The target is ribonuclease VapC from Alphaproteobacteria.

Target sequence: MRPIRVESRAFVDSNVLLYTIDDDEAKALRAYEIMDEGPLISVQVLNEFTNVARKKFKLDWPDVRDGLEHIRECCEILPLNLGVHLRAIEIAEANRIGVYDACLVAAADLAGCDVLYTEDMNHGQRIGGVTLRNPFV

Starting minibinder sequence: MYEPIVREVVAEGGDDPAEAVHEVRRRLLAAAGDDPEARRRVYVQLLAVFLRVKELLEEKRRQ

Co-folded model of the target and the binder:
Amino acid sequence: MRPIRVESRAFVDSNVLLYTIDDDEAKALRAYEIMDEGPLISVQVLNEFTNVARKKFKLDWPDVRDGLEHIRECCEILPLNLGVHLRAIEIAEANRIGVYDACLVAAADLAGCDVLYTEDMNHGQRIGGVTLRNPFV
Amino acid sequence: MYEPIVREVVAEGGDDPAEAVHEVRRRLLAAAGDDPEARRRVYVQLLAVFLRVKELLEEKRRQ
Repeated sequence: MRPIRVESRAFVDSNVLLYTIDDDEAKALRAYEIMDEGPLISVQVLNEFTNVARKKFKLDWPDVRDGLEHIRECCEILPLNLGVHLRAIEIAEANRIGVYDACLVAAADLAGCDVLYTEDMNHGQRIGGVTLRNPFV
Repeated sequence: MYEPIVREVVAEGGDDPAEAVHEVRRRLLAAAGDDPEARRRVYVQLLAVFLRVKELLEEKRRQ
């Protein structure tokens, strides 16, 4: 008999976080529903959020710092360590995806997440224990 | 600035944090009108609003 994984959580890509401050109402609503689940992210996701917030949304540093602080309160933050890197290389080679996308999948996989929410990867693809899901379709 | 609107929305609505944030967003944007800077201020505040909504919904459940 298989135990029920009551603590399994979703991992989210930076695009989900960015929709929380975006003017697209429907995607923003969906992003808040996902954030209410208390998802996991990695340090890479924080860095990607910072870059886009600065370049696309033109936020000044105080606003970026405030946004990052609130993200850290909503999400559990996972490190980017050597283990994640080594797993990412295996994933990138086996699935022919970019190394930064593979790093996200690797972090989710090693953390035991069932789902990685992302707009930018193949919806429905399963890599290791992780199903890639576009929550906006 | 958003606190009075958050309290009204939580008092009036159900227990869904995402729906409450969506309604707060709508009211804040209505108050900001067409001013681009005021609208940007609304968007950047929404994670703080989300955290505040969850806090108030928890208080409401205990009462």

All structures and binding outcomes here are computed predictions, not measurements.

Round 1 mutates the binder's leucine 46 to threonine, in helix 3, where the leucine only grazes the target's Thr20 and Tyr32. Predicted affinity is essentially unchanged, so the starting design stays. Thr46 rests against Tyr32 while nearby contacts shuffle, suggesting that the leucine side chain contributes little.

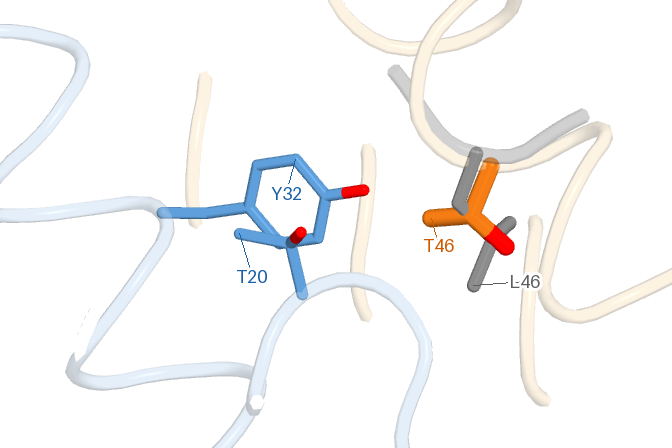
Leucine 46 to threonine beside Thr20 and Tyr32, with the old side chain in gray, the new one in orange and target residues in blue. Throughout, dashed lines are the polar contacts of just the one model drawn; the description keeps to bonds found in a majority of the models.

Round 2 changes leucine 47 to phenylalanine and phenylalanine 50 to valine, both in helix 3. Leu47 nestles against the target's Thr20, His70 and Ile71, while Phe50 covers its Tyr32, Met35, Asp36 and Cys74. The result is a large predicted loss, with no reliable bound structure. A ring may crowd the first site, or valine may underfill the second.

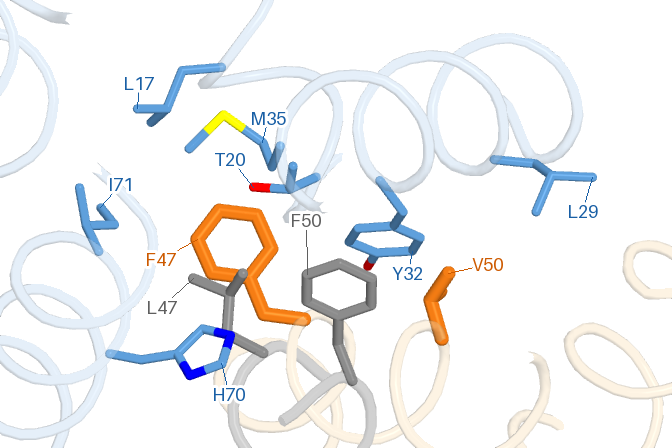
Leucine 47 to phenylalanine and phenylalanine 50 to valine, near target residues including Thr20, Tyr32, Met35 and Ile71.

Round 3 pairs leucine 47 to valine, at the same nonpolar contact, with lysine 54 to methionine. Lys54, further along helix 3, forms a salt bridge with the target's Asp36. The pair is expected to reduce affinity sharply, and the binder's placement becomes uncertain. Valine has less reach and methionine has no charge, so either could be responsible.

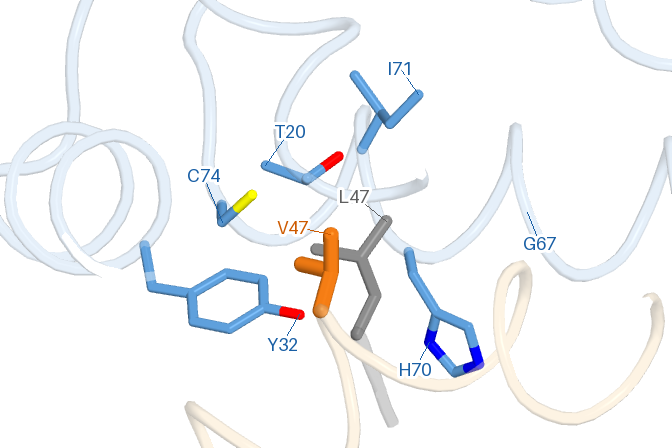
Leucine 47 to valine, among target residues including Thr20, His70 and Ile71.

In round 4, the mutations are arginine 25 to glycine and lysine 54 to proline. From helix 2, Arg25 hydrogen-bonds to the target backbone at Asp22 and Asp23 and touches Glu25; Lys54 pairs with the target's Asp36. The predicted loss is large, and no convincing complex emerges. Both positive side chains are gone, and glycine and proline may also destabilize their helices.

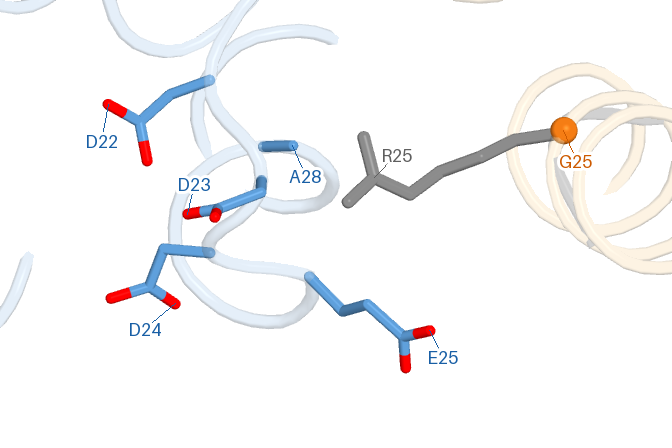
Arginine 25 to glycine, overlaid on the earlier design's pose near the target's Asp22, Asp23 and Glu25.

Round 5 changes only leucine 47 to histidine, facing the target's Thr20, His70 and Ile71. This alone is expected to reduce affinity greatly. There is no trustworthy structure to inspect, but a polar ring probably makes a poor substitute for leucine in this largely nonpolar spot.

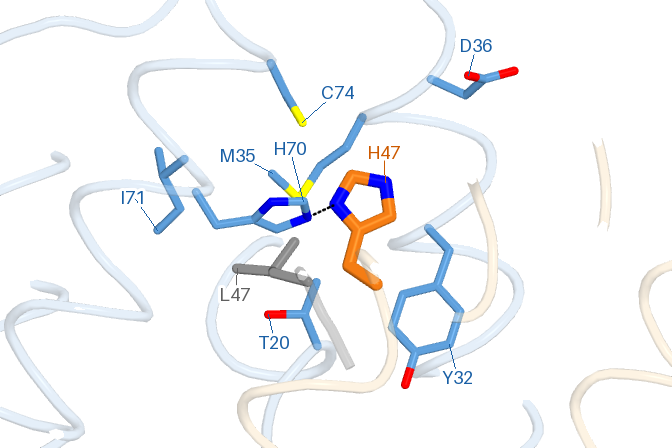
Leucine 47 to histidine, with target residues including Thr20, Met35, His70 and Ile71.

Round 6 combines arginine 40 to lysine with phenylalanine 50 to isoleucine. Arg40, in helix 3, leans on the target's Leu59, and Phe50 spans its Tyr32, Met35, Asp36 and Cys74. Together they give a predicted loss. Lys40 keeps Leu59 and adds a hydrogen bond to the target's Phe57 backbone, but Ile50 reaches only Tyr32 and Met35. That reduced coverage may be the cost, though this round cannot separate the mutations.

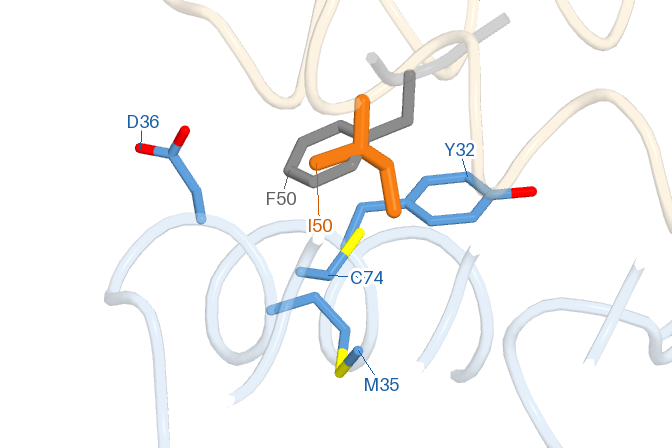
Phenylalanine 50 to isoleucine, beside the target's Tyr32, Met35, Asp36 and Cys74.

Round 7 turns arginine 41 to methionine, at a helix 3 position that forms a salt bridge with the target's Asp63. The mutation is expected to reduce affinity. Met41 finds no lasting partner, which suggests that the charge pairing is useful.

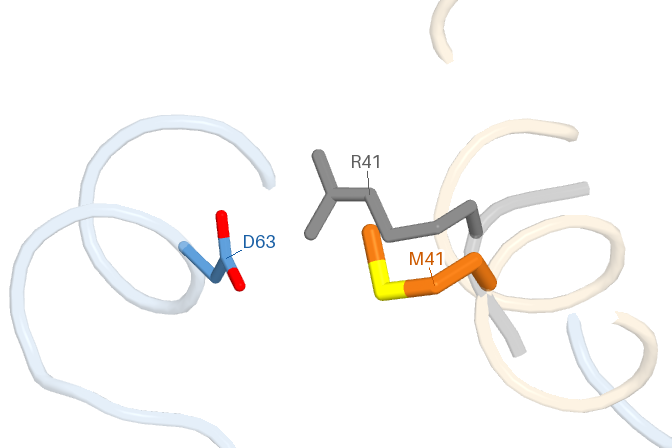
Arginine 41 to methionine, opposite the target's Asp63.

Round 8 takes arginine 25 to tryptophan and lysine 54 to glutamate, replacing the partners of the target's Asp22–Asp23 backbone and Asp36, respectively. A large predicted loss follows, without a dependable binding arrangement. Tryptophan is unlikely to reproduce arginine's hydrogen bonds, and glutamate would bring negative charge toward Asp36.

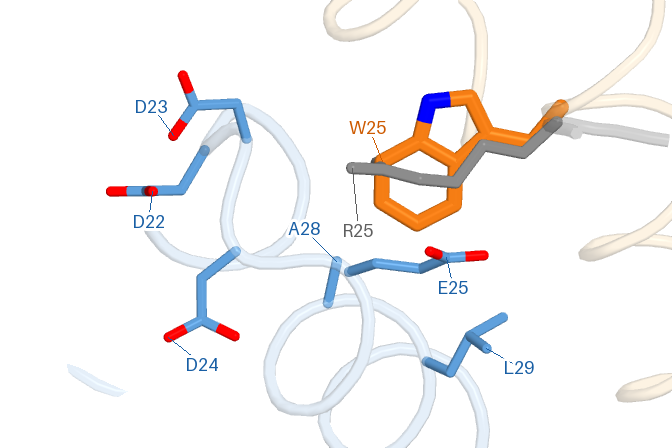
Arginine 25 to tryptophan, near target residues including Asp22, Asp23 and Glu25.

Round 9 changes leucine 47 to glutamate and lysine 54 to glycine. The leucine meets the target's Thr20, His70 and Ile71, and the lysine its Asp36. Expected affinity falls steeply, and the model cannot place the binder with confidence. Burying a charge and removing a salt bridge are both plausible causes.

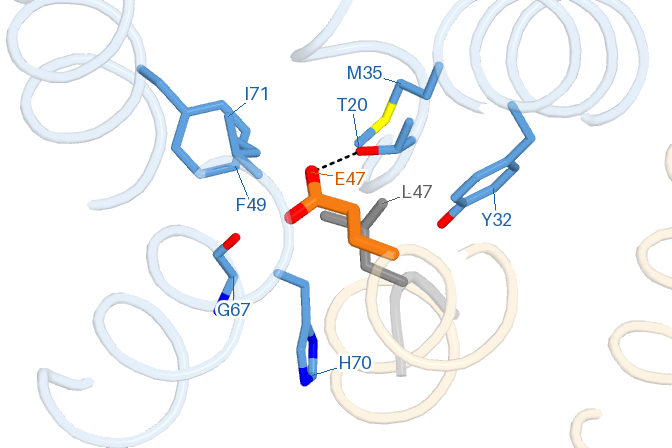
Leucine 47 to glutamate, among target residues including Thr20, Phe49, His70 and Ile71.

Round 10 tries arginine 40 to lysine by itself, at the contact with the target's Leu59. It brings a predicted gain and becomes the best design so far. Lys40 hydrogen-bonds to the target's Lys58 backbone, and the backbones of binder residues 46 and 47 gain hydrogen bonds to the target's Tyr32, perhaps through a small repositioning. This also points to Ile50 as the liability in round 6.

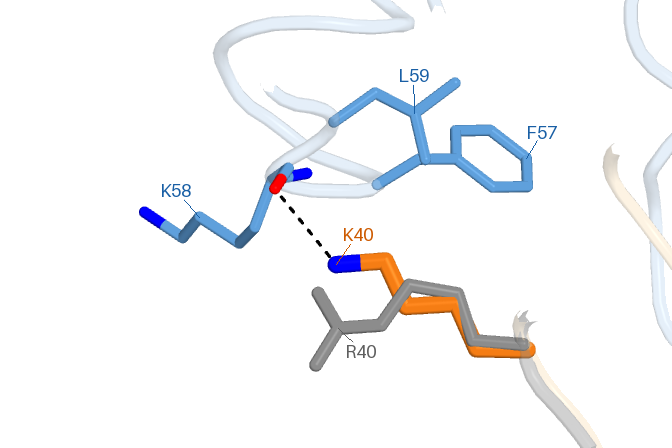
Arginine 40 to lysine, beside the target's Phe57, Lys58 and Leu59.

With Lys40 carried forward, round 11 mutates alanine 48 to histidine and leucine 51 to asparagine in helix 3. Ala48 just brushes the target's His70, while Leu51 lies against His70, Glu73 and Cys74. The predicted loss is large, leaving no credible complex. Histidine may be too bulky here, or asparagine too polar.

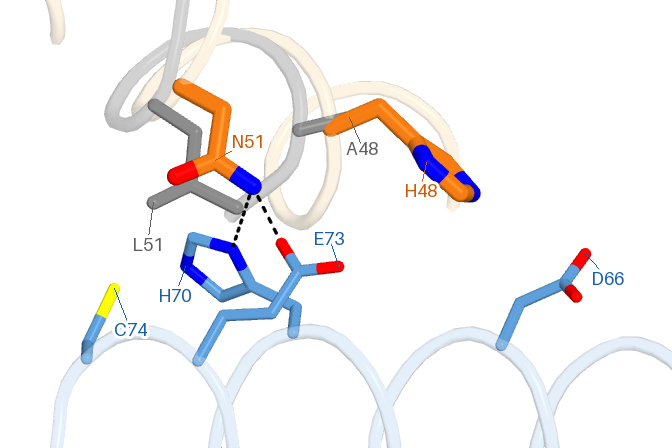
Alanine 48 to histidine and leucine 51 to asparagine, with the target's Asp66, His70, Glu73 and Cys74.

Round 12 changes proline 17 to asparagine in helix 2 and tyrosine 43 to tryptophan in helix 3. Pro17 touches the target's Asp36, and Tyr43 its Ile21 and Asp23. The combination is expected to reduce affinity substantially. Both replacements keep those partners, and Asn17 even adds a hydrogen bond to Asp36. However, the salt bridge from binder Arg41 to target Asp63 and the hydrogen bond from binder Leu46 to target Tyr32 disappear, hinting at a disturbed fit elsewhere.

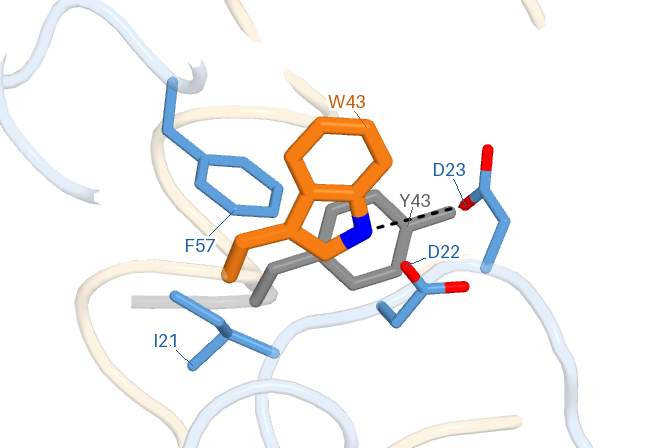
Tyrosine 43 to tryptophan, beside the target's Ile21, Asp22, Asp23 and Phe57.

In round 13, lysine 40 to phenylalanine accompanies leucine 51 to tyrosine. Lys40 bonds to the target's Lys58 backbone, and Leu51 contacts its His70, Glu73 and Cys74. The outcome is a large predicted loss with no well-defined bound position. Phenylalanine cannot make lysine's hydrogen bond, and tyrosine may crowd the target helix.

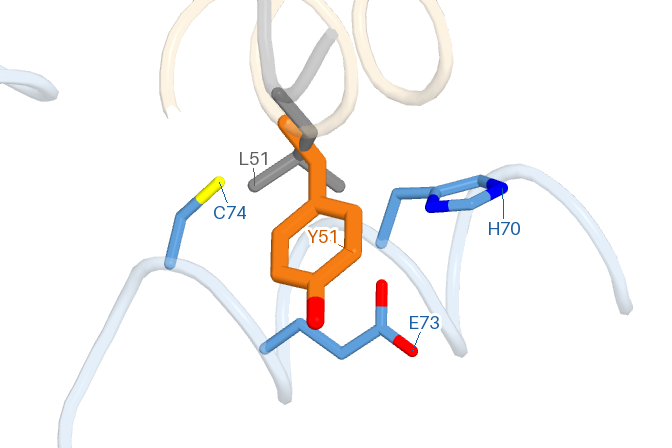
Leucine 51 to tyrosine, facing the target's His70, Glu73 and Cys74.

Round 14 makes a single mutation, arginine 25 to asparagine, where the binder holds the target backbone at Asp22 and Asp23. This is expected to reduce affinity sharply. Asn25 only skims the target's Glu25, and the binder's Pro17 and Ala18 lose contacts too. Asparagine is probably too short to reach the acidic loop, loosening helix 2's hold.

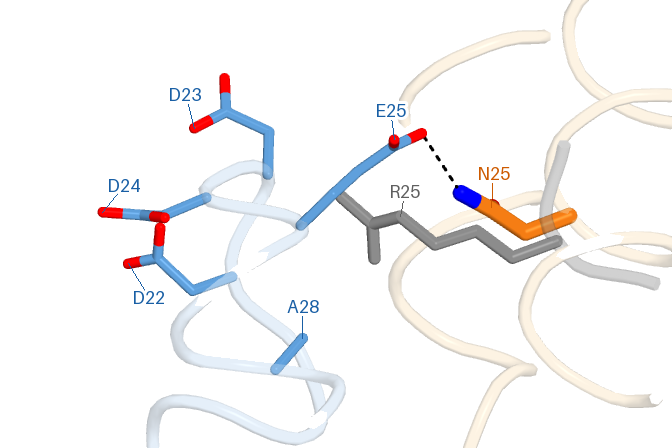
Arginine 25 to asparagine, near target residues including Asp22, Asp23 and Glu25.

Round 15 changes leucine 51 to valine and lysine 54 to arginine. The leucine touches the target's His70, Glu73 and Cys74, and the lysine pairs with its Asp36. A predicted gain makes this the best design so far, and both mutations are kept. Val51 contacts only His70, Arg54 preserves the salt bridge, and binder Leu47 trades His70 for the target's Ile21 and Gly67. Keeping each side chain's character while changing its shape may let the helix settle better, though neither mutation can be credited alone.

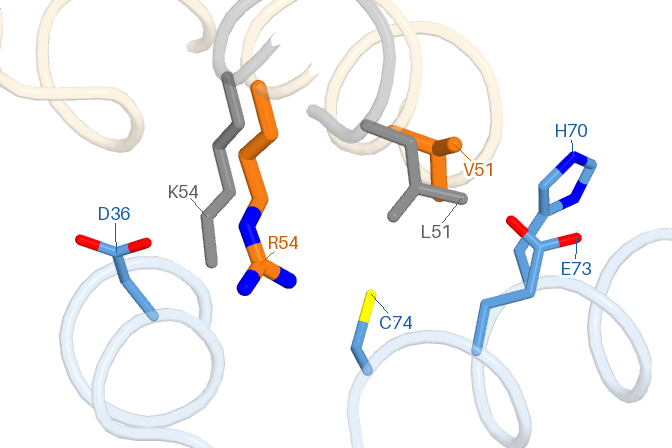
Leucine 51 to valine and lysine 54 to arginine, with the target's Asp36, His70, Glu73 and Cys74.

Round 16 tests lysine 40 to threonine with leucine 47 to methionine. In the current model, Lys40 bonds to the target's Phe57 backbone, while Leu47 meets its Thr20, Ile21, Gly67 and Ile71 and makes a backbone hydrogen bond to Tyr32. The pair produces a large predicted loss. Thr40 touches Phe57 without the hydrogen bond, and Met47 retains only Thr20 and Ile71, so both sites may contribute.

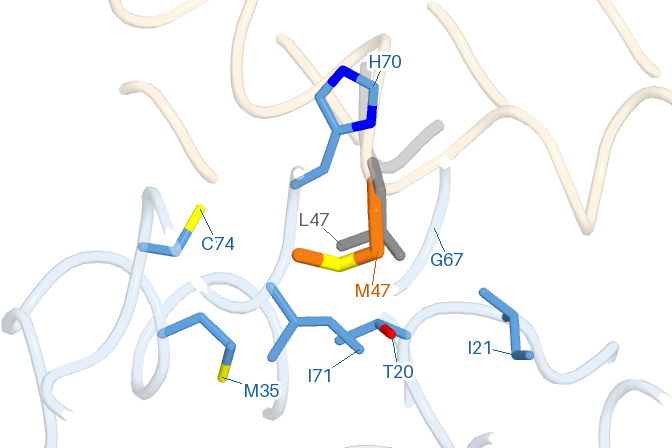
Leucine 47 to methionine, among target residues including Thr20, Ile21, Gly67 and Ile71.

Round 17 mutates valine 21 to threonine, where helix 2 rests on the target's Tyr32. The swap is expected to reduce affinity. Thr21 still touches the ring, but Tyr32 loses its hydrogen bonds to the binder backbone at 46 and 47. The two side chains have similar shapes, so added polarity is the likelier explanation.

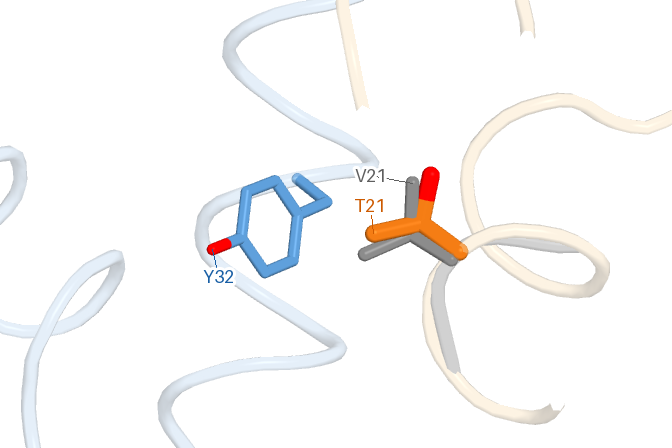
Valine 21 to threonine, next to the target's Tyr32.

Round 18 changes histidine 22 to tyrosine and alanine 48 to proline. His22, in helix 2, lies against the target's Glu25 and Leu29, and Ala48 against its His70. The predicted loss is large. Contacts do not explain it, since these persist and Tyr22 adds a hydrogen bond to Glu25. Strain from a proline inside helix 3 is one possibility.

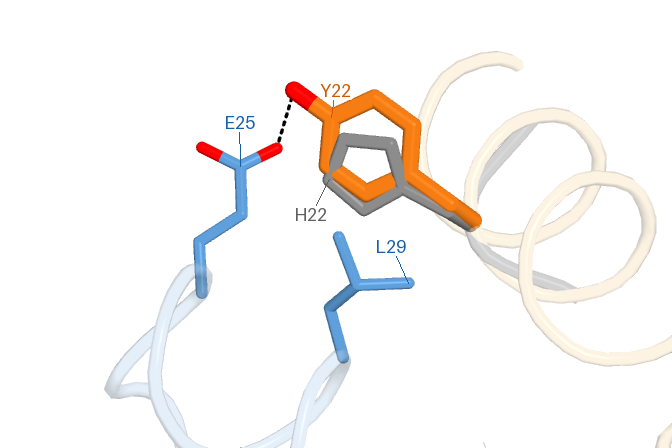
Histidine 22 to tyrosine, beside the target's Glu25 and Leu29.

Round 19 combines histidine 22 to methionine with leucine 46 to glycine. His22 contacts the target's Glu25 and Leu29, while Leu46 touches its Tyr32 and hydrogen-bonds to it through the backbone. The pair is expected to enhance affinity and is kept. Met22 extends its contacts to the target's Ala28 and Tyr32, and Gly46 retains the backbone bond. Broader nonpolar packing by methionine may explain the gain, although neither mutation is tested alone.

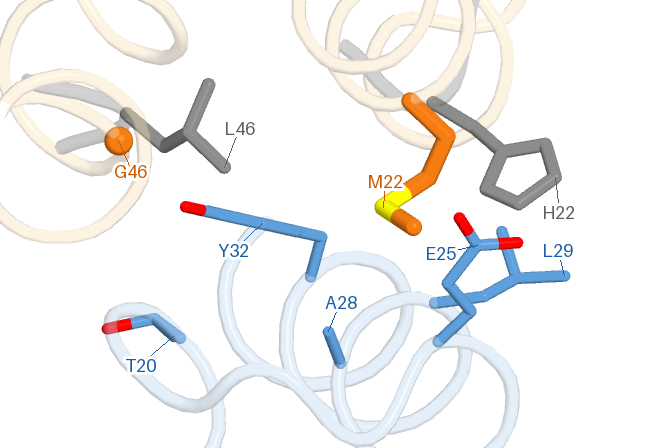
Histidine 22 to methionine and leucine 46 to glycine, with the target's Thr20, Glu25, Ala28, Leu29 and Tyr32.

That design is the best overall, a large predicted gain over the start with a confidently modelled interface. It carries Met22, Lys40, Gly46, Val51 and Arg54.

Final sequence: MYEPIVREVVAEGGDDPAEAVMEVRRRLLAAAGDDPEARKRVYVQGLAVFVRVRELLEEKRRQ

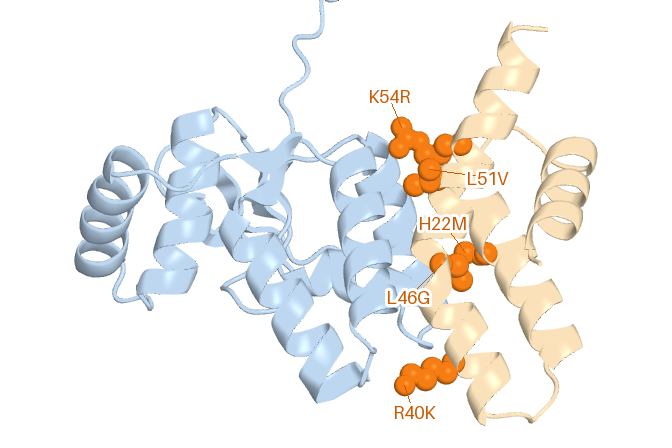
The final complex, with the target in pale blue, the binder in pale orange and side chains that differ from the start as orange spheres.

For this target, the predictions favor a closely fitted nonpolar center. Binder Leu47 sits against the target's Thr20 and Ile71, and Phe50 spans its Tyr32, Met35, Asp36 and Cys74. Every variant replacing either fares worse, though most carry a second mutation. Nonpolar Val21 and Met22 suit the surface around the target's Tyr32, and a compact valine works at binder position 51. Position 46 appears to need only its backbone.

Around that center, the predictions favor long, positive binder side chains: Arg25 for the target's Asp22–Asp23 backbone, Arg41 for Asp63, and arginine or lysine at 54 for Asp36. Lysine is preferred to arginine at binder position 40, although it shows no steady contact in the final model.

The predictions argue against removing those charges or putting polar residues at binder positions 21 and 47. Less certainly, because the mutations come in pairs, they also discourage prolines within helix 3 and bulkier rings at 43, 48 and 51.